Researcher: The target is holo-[acyl-carrier-protein] synthase from Hydrogenibacillus, and the binder is a nanobody.

Target sequence: MIVGVGIDLVDQARLARLLERRPRFIERVLTPAERAALPAEGRRRLEFISGRFAAKEALAKAFGTGIGGRFSFQDISLLPGPGGRPAVRAEGDRLKAALGAPGDVRIHVAISHERSHTVAVAIVERWSSAPRLDIDMG

Starting nanobody: QVQLVESGGALVQPGGSLRLSCAASGFTGSPISNRWYRQAPGKEREWVAGMFRLGSSPSYEDSVKGRFTISRDDARNTVYLQMNSLKPEDTAVYYCNVWDEDDYWGQGTQVTVSS

A model of the two together, with the target as the first chain:
Amino acid sequence: MIVGVGIDLVDQARLARLLERRPRFIERVLTPAERAALPAEGRRRLEFISGRFAAKEALAKAFGTGIGGRFSFQDISLLPGPGGRPAVRAEGDRLKAALGAPGDVRIHVAISHERSHTVAVAIVERWSSAPRLDIDMG
Amino acid sequence: QVQLVESGGALVQPGGSLRLSCAASGFTGSPISNRWYRQAPGKEREWVAGMFRLGSSPSYEDSVKGRFTISRDDARNTVYLQMNSLKPEDTAVYYCNVWDEDDYWGQGTQVTVSS
């Protein structure tokens, strides 16, 4: 059962300019695990940062909050997962507490880059031992 | 020195409207993220609405979607929360928050919705 969907769009040129003026942005948005995978320079570096930012925003929207509601940028890592698909990892207790409700939660993230923008989609699914069809979609 | 000053809180009847303002100073240019939180008596502070300047659309907590609108006047470095169709459960102290590599908080403005 899908309990939330989020989408976010990031202007890559605006991000590039922001990074020149905000030296701690990368450190505040990316977790240590994500920074270990950060490309050193060029378009791949910008796309990596843009993708994680967009994905974390999309995921926060899928939970029904913005970043700073139930979790911050440092509470989530997007790391390579099975089949090469980005996997969401909880970094600490906030996201785990949000995910700790009865039933299994699955998080799916897709990131795409176009010439000028990055788009990310996040889908949150919940499983229970019994079918549940009465979730409020809001 | 970063300063955030909220204003616009008042006593209002159910179904009424208010517009909250948050004037920011001490930032170079526009902050990265602007948010509103609220705290009802005896409850934890909760997120209400937020916006980022990187092309993201505004986002809202489910109970306020369709009723509240966050917006920004970049020229005045001021963020607004337009609150329509107010309900008693919207009664709280509303806090402005800015994230620009660090979190900055205002002191809050009281909104009371009662008949």
């Amino acid at each position: 059962m899908i309990v939330g969907v989020g989408i976010d769009l990031v202007d890559q040129a605006r991000l590039a300019r922001l990074l020149e003026r905000r030296p701690r942005f990368i450190e505040r948005v990316l977790t240590p695990a994500e920074r270990a995978a950060l490309p050193a320079e060029g378009r791949r570096r910008l796309e990596f940062i843009s993708g994680r930012f967009a994905a974390k925003e999309a995921l926060a929207k899928a939970f029904g909050t913005g970043i700073g509601g139930r979790f911050s940028f440092q509470d989530i890592s997007l790391l390579p997962g099975p089949g090469g698909r980005p996997a969401v990892r909880a970094e600490g207790d906030r996201l785990k507490a949000a995910l700790g409700a009865p039933g299994d939660v699955r998080i799916h993230v897709a990131i795409s880059h176009e010439r000028s923008h990055t788009v990310a989609v996040a889908i949150v699914e919940r499983w229970s031992s019994a079918p549940r069809l009465d979730i409020d979609m809001g | 020195q970063v300063q955030l000053v909220e204003s616009g809180g008042a006593l209002v009847q159910p179904g009424g409207s208010l517009r909250l303002s948050c004037a920011a100073s001490g930032f170079t240019g526009s902050p990265i993220s602007n948010r509103w939180y609220r705290q009802a008596p005896g409850k934890e502070r909760e997120w209400v609405a937020g916006m980022f300047r990187l092309g993201s659309s505004p986002s809202y907590e489910d109970s306020v979607k369709g009723r509240f609108t966050i917006s920004r006047d970049d020229a005045r470095n001021t963020v607004y929360l337009q609150m329509n169709s107010l309900k008693p459960e919207d009664t709280a102290v509303y806090y402005c928050n800015v994230w620009d590599e660090d979190d900055y908080w205002g002191q809050g403005t009281q909104v009371t919705v009662s008949s």

What is the site like?

Modeller: It has a hydrophobic patch on helices, bordered by arginines, with an exposed strand and a glycine-rich loop nearby. Every structure and binding effect I describe is computed, not measured. Numbering runs sequentially along each chain, with no antibody scheme.

Researcher: The binder's Leu54, in CDR2, rests against the target's Arg14, Leu15, Leu18, Phe25 and Phe53, with a backbone hydrogen bond to Asp11. Is the interaction likely to be reinforced by isoleucine in place of Leu54?

Modeller: Yes, likely reinforced. Isoleucine fills much the same pocket and also reaches the target's Val10, so its earlier branch point may fit better. Elsewhere, the binder's Glu61 and Asp62 gain hydrogen bonds to the target's Thr65 and Gly64. This variant becomes the parent sequence.

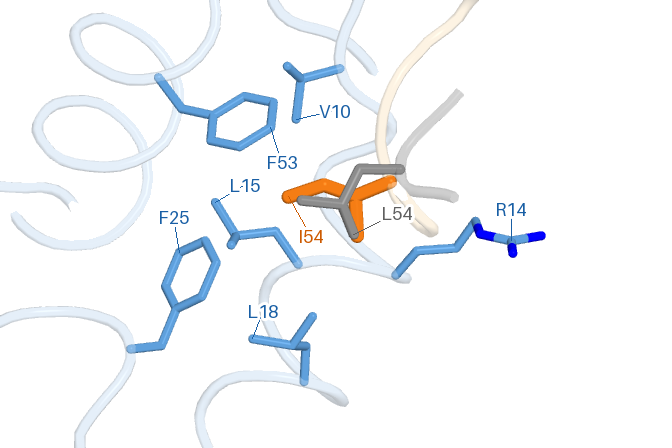
Isoleucine in place of Leu54, with the old side chain gray, the new one orange, and target residues including Val10, Leu18 and Phe53 blue. Each close-up shows one of several predicted models, with close polar atoms joined by dashes; the description keeps to bonds found in a majority of the models.

Researcher: Phe52, also in CDR2, touches the target's Phe53, Glu57, Ile67 and Phe73. Rate tryptophan in place of Phe52: helps, hurts, or neutral?

Modeller: It is predicted to help. Tryptophan lies against the target's Phe25, Phe53 and Phe73 and hydrogen-bonds to Glu57. Its larger ring, with an NH donor, probably suits an aromatic pocket with an acid at the rim. The mutation joins the parent sequence.

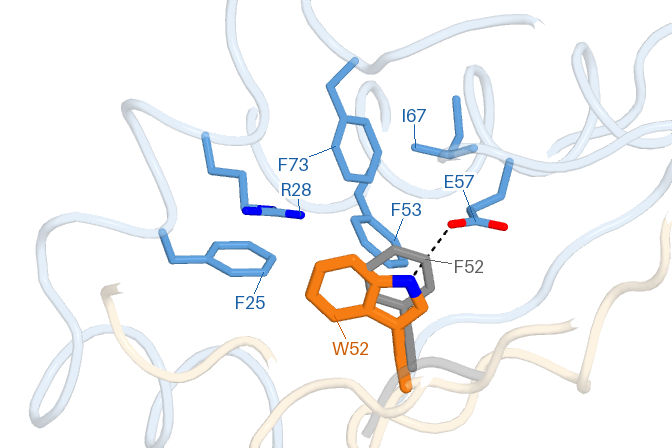
Tryptophan in place of Phe52, with the target's Phe25, Phe53, Glu57 and Phe73.

Researcher: In CDR3, Asp100 sits against the target's Arg22 in a salt bridge. Should I expect phenylalanine in place of Asp100 to boost binding?

Modeller: No, expect a steep decline. The ring still touches Arg22, but the salt bridge is gone, as are several hydrogen bonds elsewhere. Charge pairing seems to matter more here than packing, so Asp100 stays.

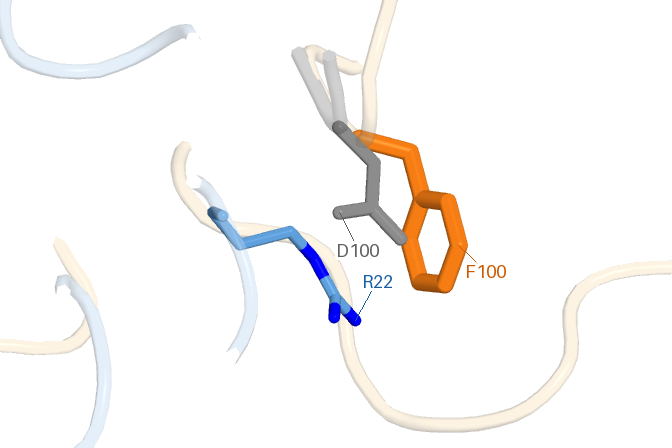
Phenylalanine in place of Asp100, beside the target's Arg22.

Researcher: Trp52 has those target phenylalanines and the bond to Glu57. With arginine in place of Trp52, would you call the result a stronger or weaker binder?

Modeller: Weaker, by prediction. The pose shifts, and arginine finds a salt bridge to the target's Asp8 and a hydrogen bond to the Leu9 backbone. It keeps Phe53 but leaves Phe25 and Phe73, and the polar gains apparently cannot replace that aromatic packing. We keep tryptophan.

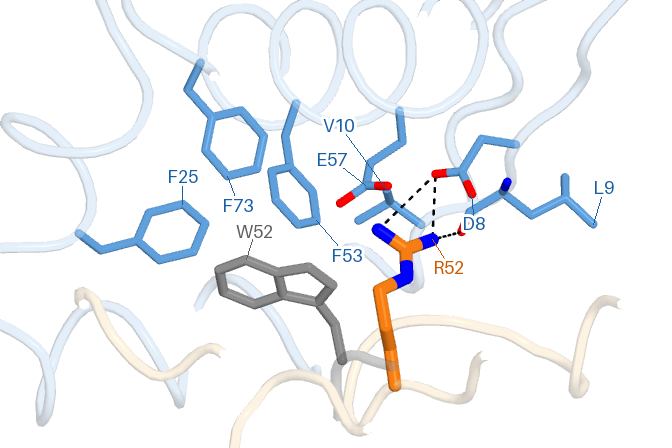
Arginine in place of Trp52, with the target's Asp8, Leu9, Phe25, Phe53 and Phe73.

Researcher: In the parent sequence, Ile54 nestles among the target's Val10, Arg14, Leu15, Leu18, Phe25 and Phe53, and its backbone bonds to Asp11. Any binding penalty from tyrosine in place of Ile54?

Modeller: Yes, a large predicted penalty. No reliable binding arrangement emerges, so there are no new contacts to read. The pocket may be too tight for a ring tipped with a hydroxyl. Isoleucine remains.

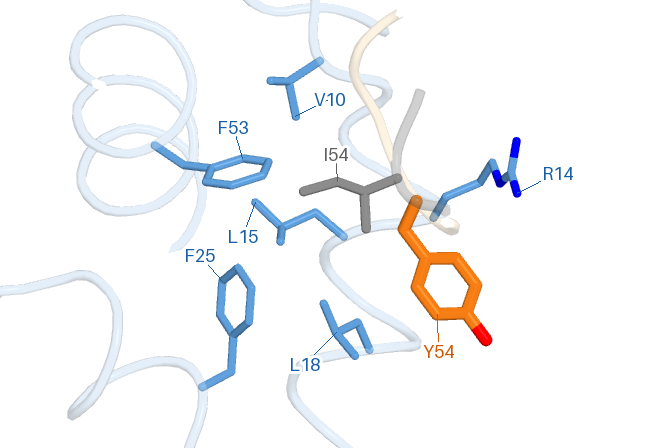
Tyrosine in place of Ile54, with target residues including Val10, Leu15, Leu18 and Phe25.

Researcher: Next door, Gly55 only grazes the target's Leu9 and Arg14. Is serine in place of Gly55 likely to reinforce the interaction?

Modeller: Yes, it likely does. Serine adds a hydrogen bond to the target's Asp8, plausibly putting a nearly idle position to use with little added bulk. The parent sequence now carries Ile54, Trp52 and Ser55.

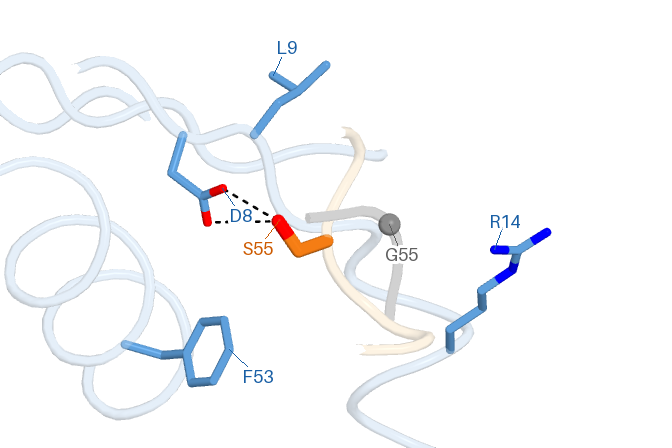
Serine in place of Gly55, with the target's Asp8, Leu9 and Arg14.

Researcher: Ser56 makes a backbone-to-backbone hydrogen bond with the target's Leu9. How do you rate proline in place of Ser56?

Modeller: Neutral in the predictions. Proline has no backbone NH to donate, and the bond gives way to packing against Leu9, perhaps an even trade. Serine is retained.

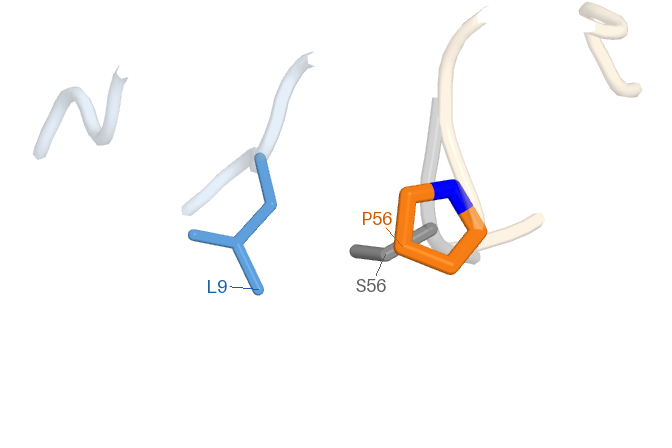
Proline in place of Ser56, beside the target's Leu9.

Researcher: The binder's Ser57 hydrogen-bonds to the target's Lys61. Should I expect a boost from asparagine in place of Ser57?

Modeller: No, expect no real change. Asparagine merely brushes the target's Ile7, Asp8 and Lys61, which suggests the lost bond contributes little. The parent sequence stands.

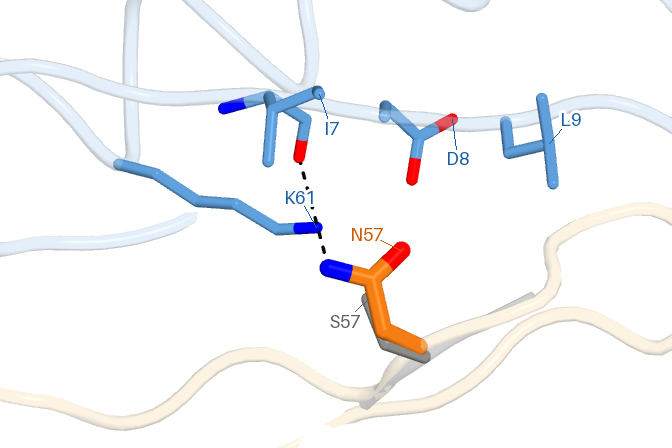
Asparagine in place of Ser57, with the target's Ile7, Asp8 and Lys61.

Researcher: Ile54 still has its pocket and its bond to the target's Asp11. With Trp52 and Ser55 present, does leucine in place of Ile54 make a stronger or weaker binder?

Modeller: A weaker one, as modelled. Leucine keeps most of the pocket but loses the target's Val10 and the Asp11 bond. Both comparisons favor isoleucine, and both times it alone reaches Val10, which points to shape as the reason. Ile54 is kept.

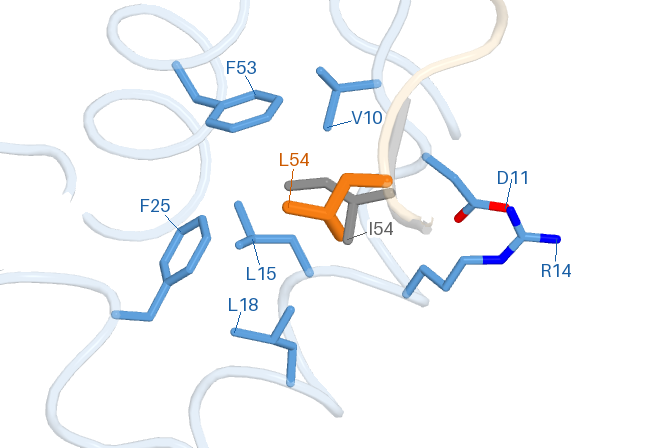
Leucine in place of Ile54, with target residues including Val10, Asp11 and Leu18.

Researcher: Ser59, in CDR2, lies against the target's Lys61. Any penalty from tyrosine in place of Ser59?

Modeller: Yes, a heavy one is predicted. Yet tyrosine hydrogen-bonds to the target's Glu57 and touches Lys61 and Gly66, while the binder's Glu61 gains a salt bridge to the target's Arg70. These contacts don't explain the decline. The mutation is dropped.

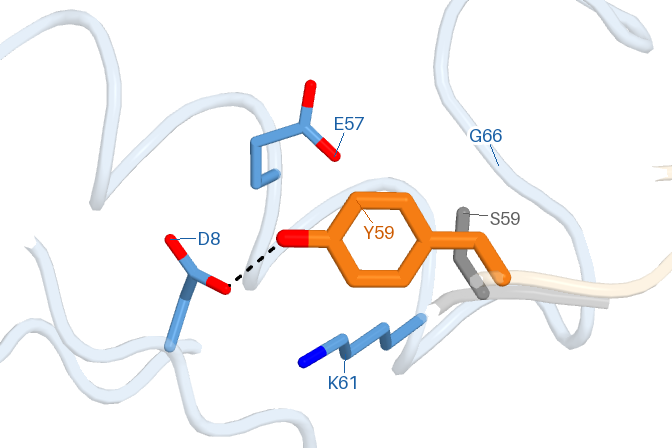
Tyrosine in place of Ser59, with the target's Glu57, Lys61 and Gly66.

Researcher: From that same contact with the target's Lys61, is the interaction likely to be reinforced by isoleucine in place of Ser59?

Modeller: No, likely undermined. Isoleucine still meets Lys61, but hydrogen bonds vanish elsewhere, including the one from Ser55 to the target's Asp8. Since both larger residues fare worse, space may be limited here. Ser59 stays.

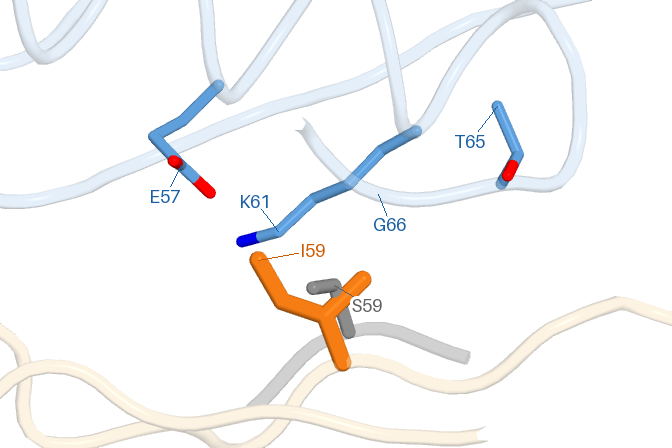
Isoleucine in place of Ser59, with the target's Glu57, Lys61, Thr65 and Gly66.

Researcher: Glu101, in CDR3, touches the target's Arg22 and Arg24 and hydrogen-bonds with Arg24. Does lysine in place of Glu101 help, hurt, or neither?

Modeller: It is expected to hurt. Lysine retains only a glancing contact with Arg22, and the binder's Trp99 and Asp100 lose packing too. A positive charge is probably unwelcome among these arginines, so we keep glutamate.

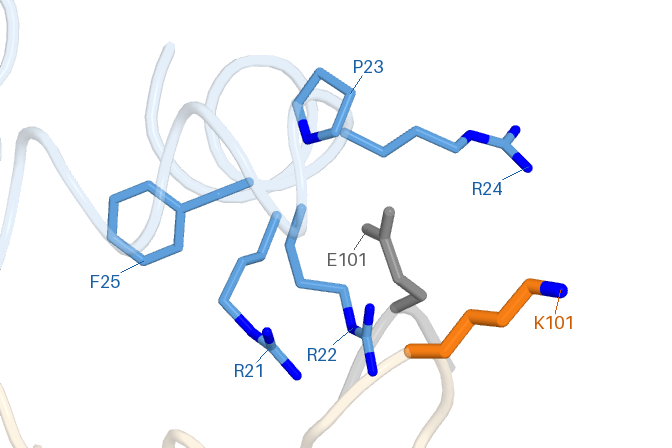
Lysine in place of Glu101, with target residues including Arg22 and Arg24.

Researcher: Back to Ile54, surrounded by the target's Val10, Leu15, Leu18 and their neighbors. Should I expect aspartate in place of Ile54 to boost binding?

Modeller: No, expect a sharp drop. The variant has no dependable pose. Burying a charge in this largely oily pocket would presumably be costly, even with the target's Arg14 nearby. The parent sequence is unchanged.

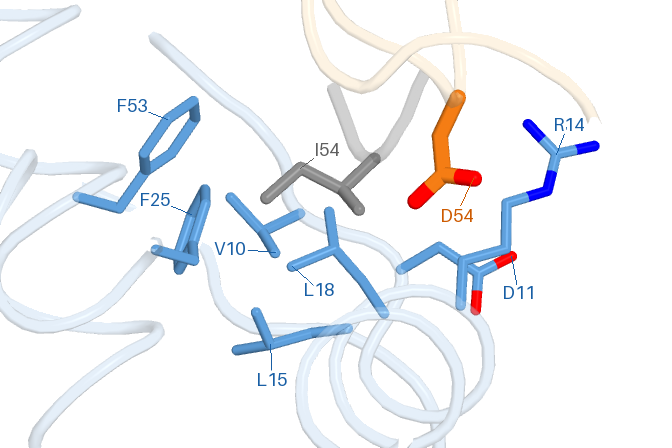
Aspartate in place of Ile54, overlaid on the parent's pose, with target residues including Val10, Arg14, Leu15 and Leu18.

Researcher: In CDR1, Thr28 hydrogen-bonds through its backbone to the target's Arg22. Stronger or weaker with methionine in place of Thr28?

Modeller: Neither; predicted binding is comparable. The same bond persists, presumably because it doesn't rely on the side chain. Threonine remains.

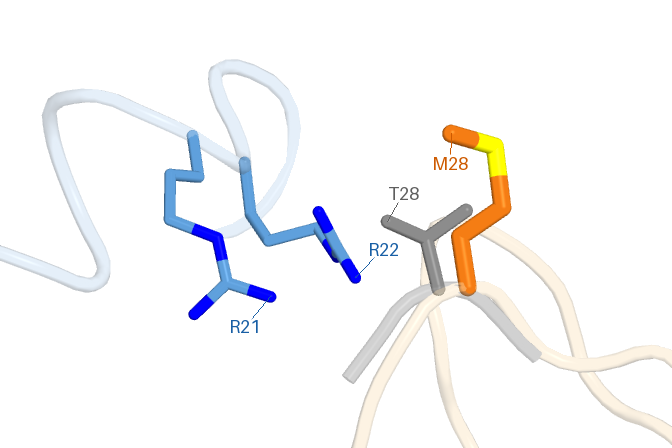
Methionine in place of Thr28, with the target's Arg21 and Arg22.

Researcher: Arg35, also in CDR1, sits close to a like charge, the target's Arg28. Any penalty from tyrosine in place of Arg35?

Modeller: None predicted, and no bonus either. Tyrosine removes that charge and hydrogen-bonds to the backbone of the target's Ile67, but Trp52 loses its bond to the target's Glu57. The effects may cancel, and Arg35 stays.

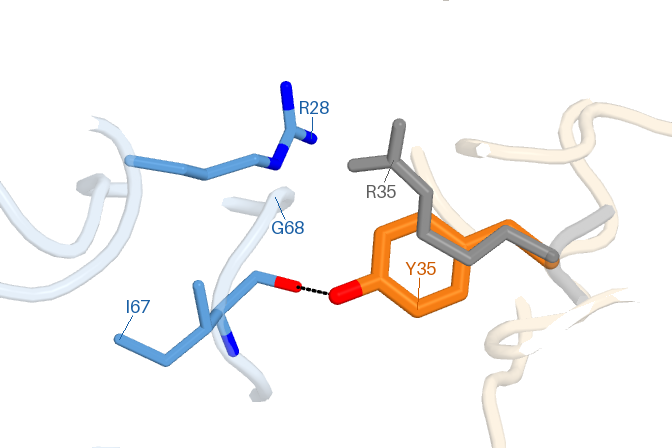
Tyrosine in place of Arg35, with the target's Arg28, Ile67 and Gly68.

Researcher: Which design comes out best overall?

Modeller: The one with isoleucine in place of Leu54, tryptophan in place of Phe52 and serine in place of Gly55. Its predicted binding is far better than the starting nanobody's, and its interface is modelled with confidence.

Final sequence: QVQLVESGGALVQPGGSLRLSCAASGFTGSPISNRWYRQAPGKEREWVAGMWRISSSPSYEDSVKGRFTISRDDARNTVYLQMNSLKPEDTAVYYCNVWDEDDYWGQGTQVTVSS

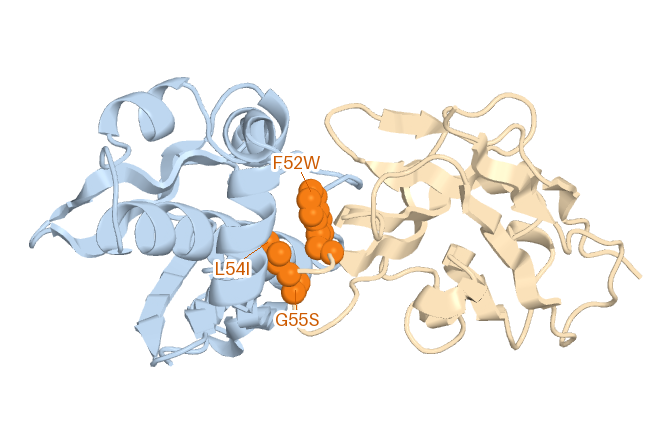
The whole final complex, with the target pale blue, the binder pale orange and the side chains that differ from the start as orange spheres.

Researcher: So what does this target want from a binder?

Modeller: The predictions favor a closely fitted CDR2: isoleucine at 54 for the hydrophobic pocket, tryptophan at 52 for the target's phenylalanines and Glu57, serine at 55 for its Asp8, and a small residue at 59. In CDR3, they favor acids at 100 and 101, facing the target's Arg22 and Arg24. Binder positions 28, 35, 56 and 57 each tolerate the mutation tried, without gain.

They argue against tyrosine or aspartate at 54, arginine at 52, bulk at 59, and losing or reversing those CDR3 charges. Extra contacts alone do not guarantee better predicted binding.